The target is the SecDF P1 head subdomain domain-containing protein.

Target sequence: MHRMVTWTACSVVFLCAGLVQAQAQLSIRAASPEPVEGWQRLQVEHSDRVVWVSPTAALTGSDIEQAQPEVRADGDTVIRVVFTDAGVNKLHDLTAAQLRKLIALVVDDKVIWAPTVMYIAEAAAKNNVLTGSGPHGLTQEEVERIMASLR

Starting minibinder sequence: MRKKKTIKELIEIFKEAQKEGDFFEFQFALEVLYELYKDGKITEEEYDKAFEKAQEIAKKGFAKDYKLR

Folding the sequences together gives this model.
């Protein structure tokens, strides 16, 4: 009978260490349609597009102070966000660096959207909508994953 | 599959996004415009004219300060 749970205690410690790996993580990153050394090759959701994304998260979920899912008049699902003041400065810097290049909205190594930057975001660009590459904007799963990453 | 939009609707989106300072909405409308051209739904001339209109709208600037009203 000897409570052989001594090894069970080691297992409990092991399980606690495993919890660190479960959190969804939103980021906005520089991206490229061409291979870049050290960048991660990812497929854009709902498409055959492949992009390479920077290992550096230019913006993260901590740069978003408010987020609300919204169904627009055209039926597309988006998430309306308010960036922090620091987030707007980061978005300005990222879009300036990426003018006429790609950026990518990434959650858990999935590229939700990877637009070409056509203009530099100004300091007034705190209110934005995040969208996706699917036929109706973000899917419900994408909305849930993004919102979870912001809690 | 994305909801179909016309050039007229996209131009209104460009204007609204510029007025609101909404960077991502502007980029979304540019993507949809390109898809219309790629899918053969508009001509190259129509695409070029709409793209030039988007550039004119972007060059007018965006609101510098956020206002709560």
């Amino acid at each position: 009978m000897h409570r052989m749970v001594t090894w069970t205690a080691c297992s409990v410690v092991f399980l606690c260490a495993g919890l660190v790996q479960a959190q969804a993580q939103l980021s906005i990153r520089a991206a490229s349609p061409e291979p870049v050394e050290g960048w991660q090759r990812l497929q854009v959701e709902h498409s055959d597009r492949v992009v390479w994304v920077s290992p550096t998260a230019a913006l993260t979920g901590s740069d978003i102070e408010q987020a609300q899912p919204e169904v627009r008049a055209d039926g597309d699902t988006v998430i309306r966000v308010v960036f922090t003041d620091a987030g707007v400065n980061k978005l300005h810097d990222l879009t300036a660096a990426q003018l006429r290049k790609l950026i990518a909205l990434v959650v858990d190594d999935k590229v939700i959207w990877a637009p070409t930057v056509m203009y530099i975001a100004e300091a007034a660009a705190k209110n934005n909508v995040l969208t996706g590459s699917g036929p109706h904007g973000l899917t419900q799963e994408e909305v849930e994953r993004i919102m979870a990453s912001l809690r | 599959m994305r909801k179909k939009k016309t050039i007229k609707e996209l131009i209104e989106i460009f204007k609204e996004a510029q007025k609101e300072g909404d960077f991502f909405e502007f980029q979304f409308a540019l993507e949809v415009l390109y898809e219309l051209y790629k899918d053969g739904k508009i001509t190259e001339e129509e695409y070029d004219k709409a793209f030039e209109k988007a550039q004119e709208i972007a060059k007018k600037g965006f609101a510098k300060d956020y206002k709560l009203r």

All structures and binding effects are computed rather than measured, and may be mistaken.

## Candidate 1: E20K

Binder E20, in helix 1, has no consistent contact with the target. Versus the reference (the best design so far, here the starting one), E20K is predicted to bind about equally well. The lysine lies near the like-charged target R80, and elsewhere binder R2 and Q27 gain contacts with target D76 and T116. Any gain and repulsion may be small or may cancel. The swap is not kept.

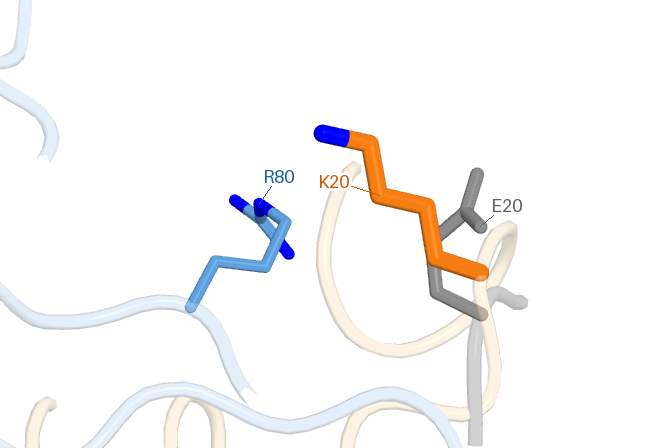
E20K near target R80, with the old side chain gray, the new one orange and target residues blue. These views use one predicted model apiece and draw its polar contacts as dashes; only those that persist from model to model count as bonds in the text.

## Candidate 2: D22H

Binder D22, in the loop before helix 2, rests against target N128. For predicted binding, D22H is essentially neutral. The histidine only grazes target R80, N127, N128 and V129, so its ring seems to add little. The reference stands.

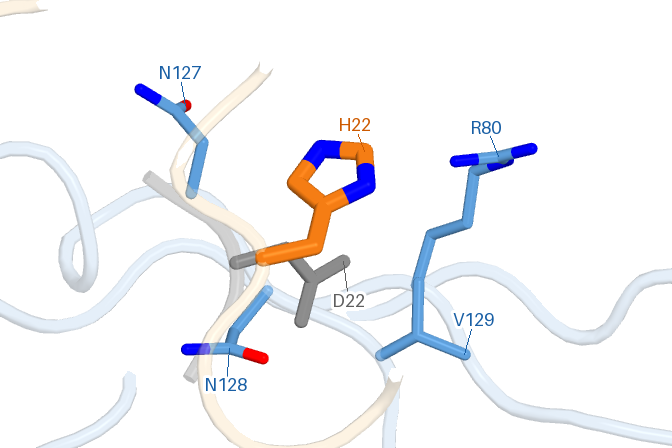
D22H beside target R80, N127, N128 and V129.

## Candidate 3: F28D/E31H

In binder helix 2, F28 lies against target W113 and T131, and E31 hydrogen-bonds to W113. The model suggests that F28D/E31H lowers affinity, and the pair is dropped. No reliable binding position emerges. Replacing an aromatic ring with a charge beside the tryptophan is a plausible cost, but neither swap is tested alone.

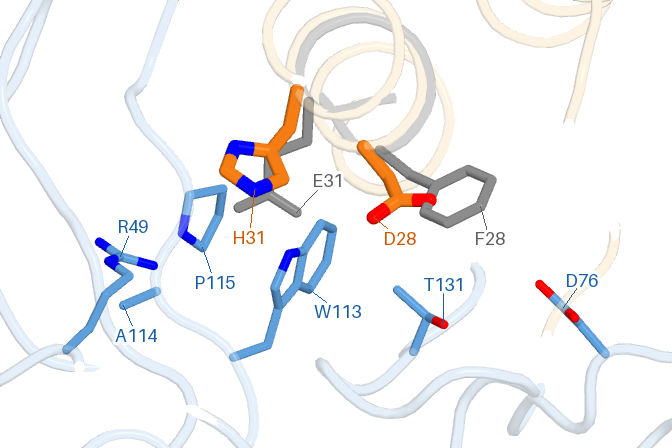
F28D/E31H laid onto the earlier pose, with target R49, D76, W113, A114, P115 and T131.

## Candidate 4: E25F/Q27H

Also in helix 2, binder E25 forms a salt bridge with target R72, and Q27 hydrogen-bonds to the backbone of target M118. With E25F/Q27H, the modelled interaction is reinforced, and this candidate becomes the reference.

F25 lies against target R72 and V129. H27 fits along target V117, M118 and Y119, hydrogen-bonding to the backbone of the latter two. Binder E16 takes over the salt bridge to R72, and binder D22 gains one to target R80. The rings probably bury more surface while preserving polar pairing, though their contributions cannot be separated.

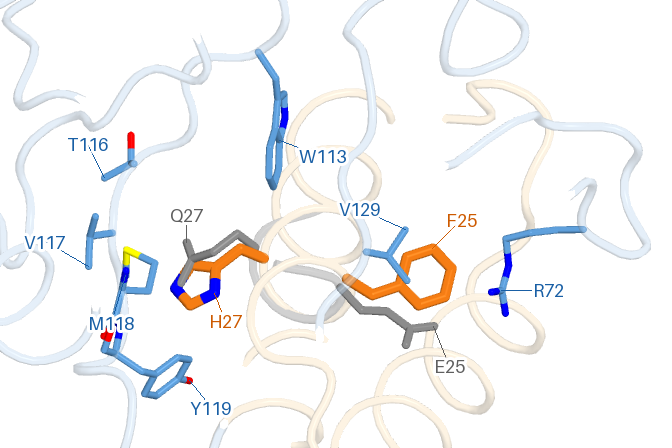
E25F/Q27H with target R72, W113, T116 to Y119 and V129.

## Candidate 5: L30D

Binder L30, in helix 2, contacts target M118 and Y119. L30D is expected to weaken binding greatly and is discarded. The binder can no longer be placed with confidence. A carboxylate is costly to strip of water and probably cannot replace leucine against these largely nonpolar side chains.

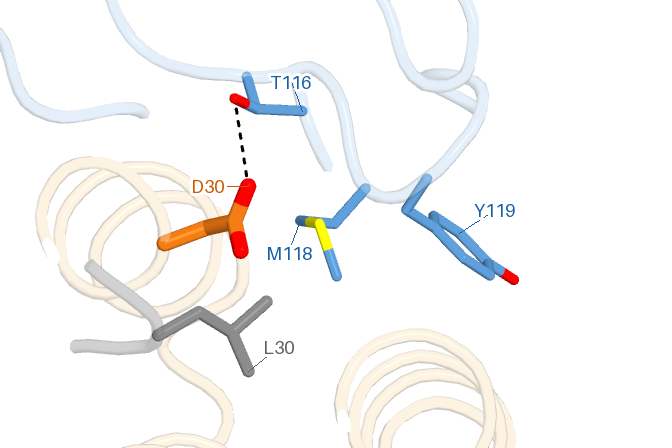
L30D near target T116, M118 and Y119.

## Candidate 6: D22N

Binder loop residue D22 now pairs with target R80, touches N128 and V129, and hydrogen-bonds to the V129 backbone. Versus the reference, D22N is predicted to bind better, and it is carried forward.

The asparagine gives up the salt bridge, stays against both residues and hydrogen-bonds to the N128 backbone, while binder H27 gains contact with target W113. A compact amide that can both donate and accept hydrogen bonds may suit this strand better than aspartate or the bulkier histidine, although histidine was tried on an earlier reference.

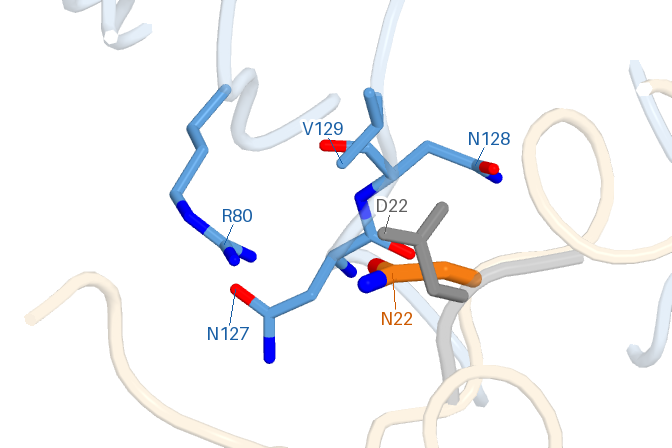
D22N beside target R80, N127, N128 and V129.

## Candidate 7: F23V/E31M

In helix 2, binder F23 sits against target T95, I120 and A121, with a backbone hydrogen bond to N128. Binder E31 forms a salt bridge with target R49 and a hydrogen bond with W113. For predicted binding, F23V/E31M is severely detrimental and is not kept. The model finds no dependable arrangement of the complex. Valine probably underfills the space left by the ring, and methionine cannot reproduce glutamate's polar contacts; either or both could be responsible.

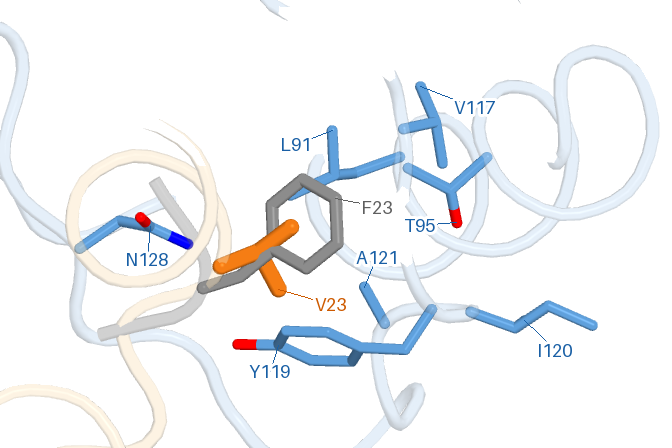
F23V with target L91, T95, V117, Y119, I120, A121 and N128.

## Candidate 8: F24Y

Binder F24, in helix 2, nestles among target I28, F83, L91, I103, W113, N128 and L130, and its backbone hydrogen-bonds to N128. The model suggests that F24Y leaves affinity lower than before, so the reference stands. The binder docks differently, with Y24 against target S133, G134 and P135. The mostly hydrophobic pocket probably lacks room or a polar partner for the added hydroxyl.

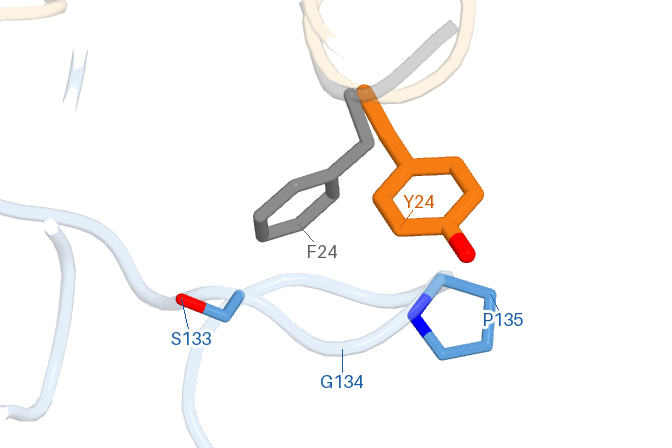
F24Y with target S133, G134 and P135, the old binder laid onto the new pose.

## Candidate 9: G21L

Binder G21, in the loop before helix 2, only brushes target A125, N127 and N128. With G21L, the computed interaction is strengthened, giving a new reference. The leucine reaches target E122 and A125. Elsewhere, binder F23 gains contact with target I103, and binder F28 and V32 with target P135. The side chain likely covers surface that glycine leaves open, and may help seat the helix.

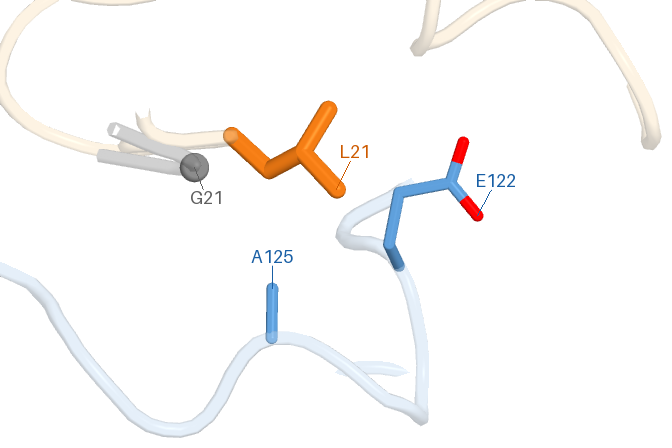
G21L beside target E122 and A125.

## Candidate 10: F51V

Binder F51, in helix 3, touches target M118. F51V is expected to leave binding about the same and is not adopted. The valine has no lasting contact with the target. The lost contact seems dispensable, perhaps because other binder residues also cover M118.

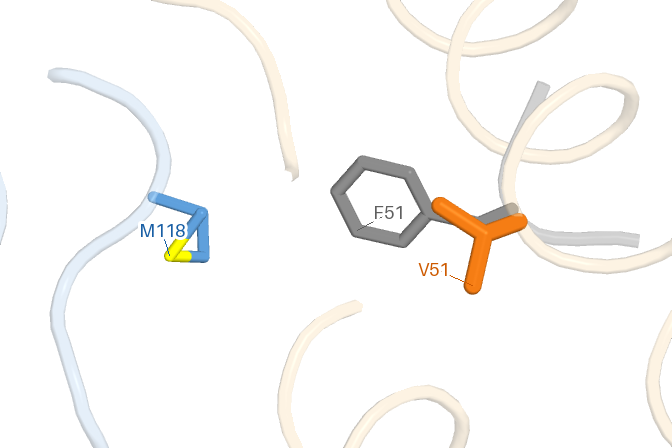
F51V near target M118.

## Candidate 11: F24T

Binder F24 still occupies the pocket around target I28, F83, L91, I103 and W113. Versus the reference, F24T is predicted to bind far worse and is dropped. The binder takes up another position, with T24 only skimming target D76, G132 and G134. Threonine is probably too small and polar to fill the pocket. Together with the tyrosine result, this points to a need for a large, wholly nonpolar side chain.

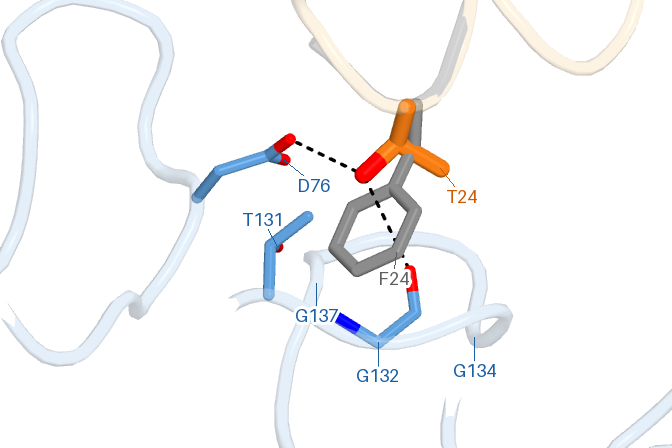
F24T with target D76, T131, G132, G134 and G137, the old binder laid onto the new pose.

## Candidate 12: A58E

Binder A58, in helix 3, lies against target Y119. For predicted binding, A58E is beneficial, and it joins the reference.

The glutamate also touches Y119, and the binder shifts. Binder R2 trades target H136 for S133 and a hydrogen bond to the G132 backbone, while binder K3 gains a backbone hydrogen bond with target P135. Binder F23 loses contact with target I103, and binder H27 its hydrogen bond to Y119. The gain may come from this repositioning, as the local contact does not explain it.

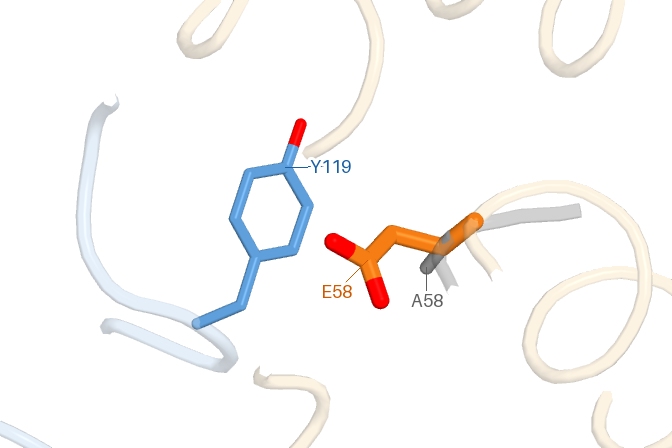
A58E beside target Y119.

## Candidate 13: K3E

Binder K3, in the N-terminal loop, forms a salt bridge with target D76, hydrogen-bonds to the backbones of D74 and P135, and touches H136. The model suggests that K3E leaves affinity about where it was, so K3 stays. The glutamate retains only the P135 and H136 contacts, while binder E31 gains a salt bridge with target R49. Tolerance of a charge reversal suggests that the lysine's pairing adds little or is readily offset.

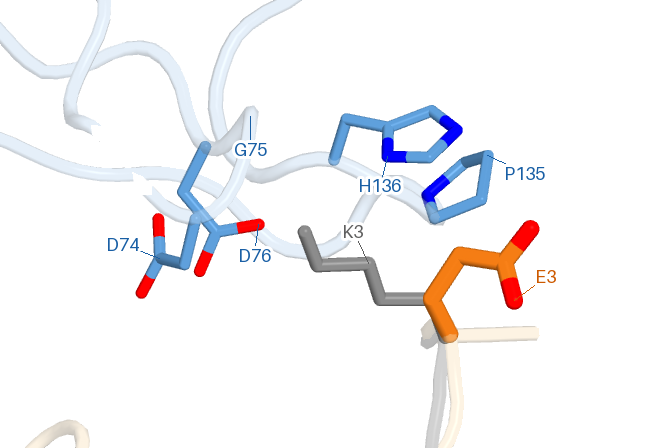
K3E with target D74, G75, D76, P135 and H136.

## Candidate 14: F25L

Binder F25, in helix 2, rests on target R72. With F25L, the modelled strength of the interaction is essentially undisturbed, and the reference stands. Leucine also lies against R72, so nonpolar contact appears sufficient without an aromatic ring. Elsewhere, binder A63 gains contact with target M118, while binder K3 and F24 lose contacts with target D74 and F83, respectively.

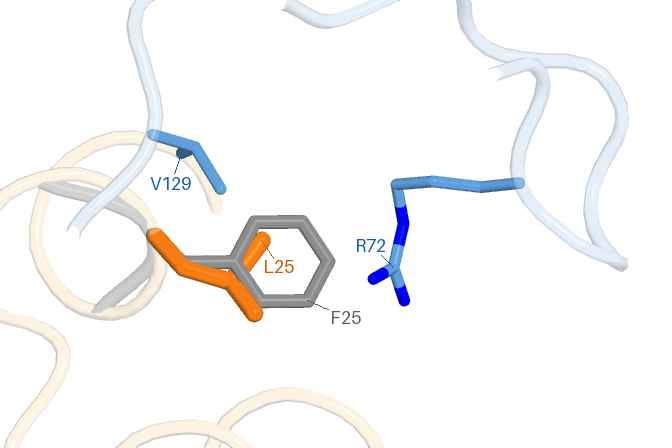
F25L near target R72 and V129.

## Candidate 15: F25L/L68R

Binder F25 contacts target R72, and binder L68, in the C-terminal loop, contacts target T116 and M118. F25L/L68R is expected to leave binding roughly unchanged and is not kept. L25 stays against R72, and R68 touches only T116. Binder K5, F28 and E31 gain contacts as R2 and K3 lose some. Since F25L alone is neutral, position 68 appears to tolerate a charge.

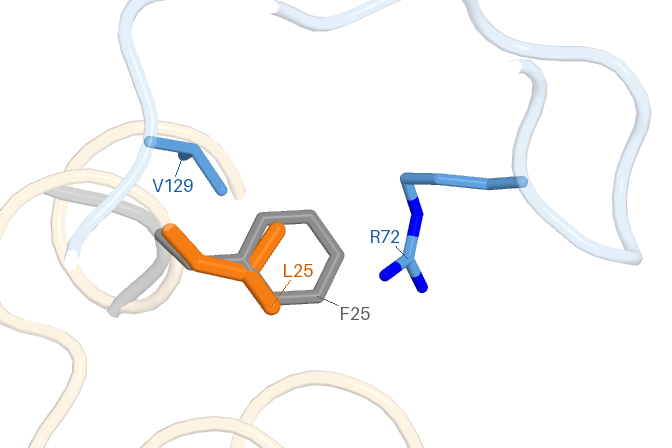
The F25L swap of this candidate near target R72 and V129.

## Candidate 16: F26Q/Y66H

Binder F26, in helix 2, lies against target Y119, and binder Y66, in the C-terminal loop, against target R100, T116 and M118. Versus the reference, F26Q/Y66H is predicted to bind far worse and is discarded. Q26 still touches Y119 and hydrogen-bonds to it, but H66 has no persistent contact, and binder E16 loses its salt bridge to target R72. Lost aromatic surface probably outweighs the new hydrogen bond, though neither swap can be singled out.

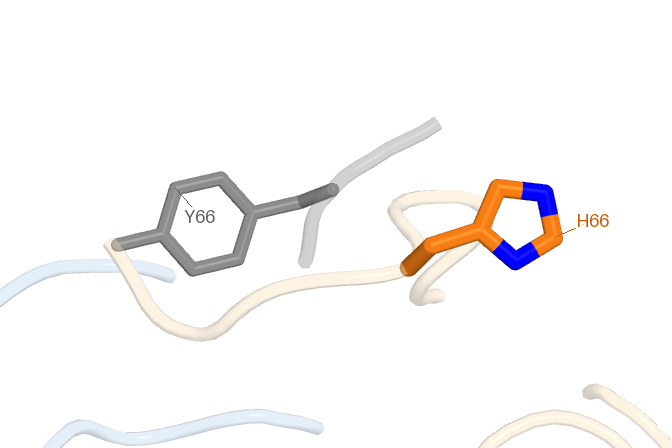
Y66H, the old binder laid onto the new pose, with no target residue close enough to draw.

## Candidate 17: L68F

Binder loop residue L68 touches target T116 and M118. For predicted binding, L68F is about neutral and is not adopted. Phenylalanine reaches the same residues, so extra bulk seems to offer little here.

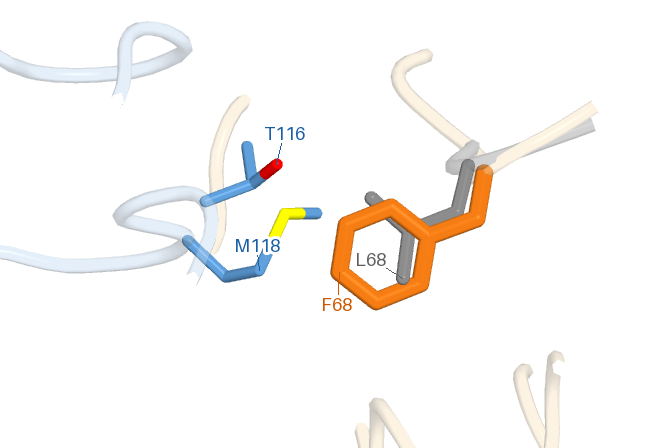
L68F beside target T116 and M118.

## What the predictions favor

The best design is candidate 12, carrying G21L/D22N/E25F/Q27H/A58E. It is predicted to bind far better than the starting design, and its interface is modelled with confidence.

Final sequence: MRKKKTIKELIEIFKEAQKELNFFFFHFALEVLYELYKDGKITEEEYDKAFEKAQEIEKKGFAKDYKLR

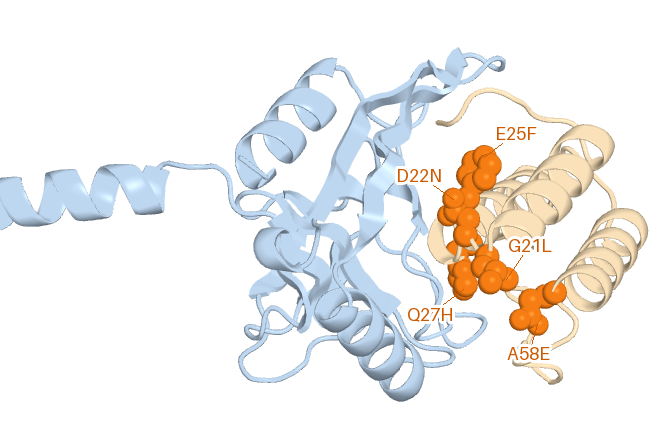
The final complex, with the target pale blue, the binder pale orange and side chains that differ from the start as orange spheres.

The predictions favor an interface centered on binder helix 2, with phenylalanine at 24 in the pocket formed by target I28, F83, L91, I103 and W113, and a nonpolar residue at 30 against target M118. They also favor retaining binder F23, F26, F28, E31 and Y66, although these are only changed in pairs. Binder F23 and F24 additionally hydrogen-bond through their backbones to target N128.

Around this core, the favored binder residues are leucine at 21 against target A125, asparagine at 22 along target N128 and V129, and glutamate at 58 beside target Y119. Histidine at 27, along target V117 to Y119, is favored in combination with phenylalanine or leucine at 25 against target R72. Binder positions 3, 20, 51 and 68 tolerate the swaps tried. The predictions argue against a hydroxyl-bearing side chain at 24, a negative charge at 30, and replacing the binder's aromatic residues at 23, 26, 28 and 66 with smaller or more polar ones.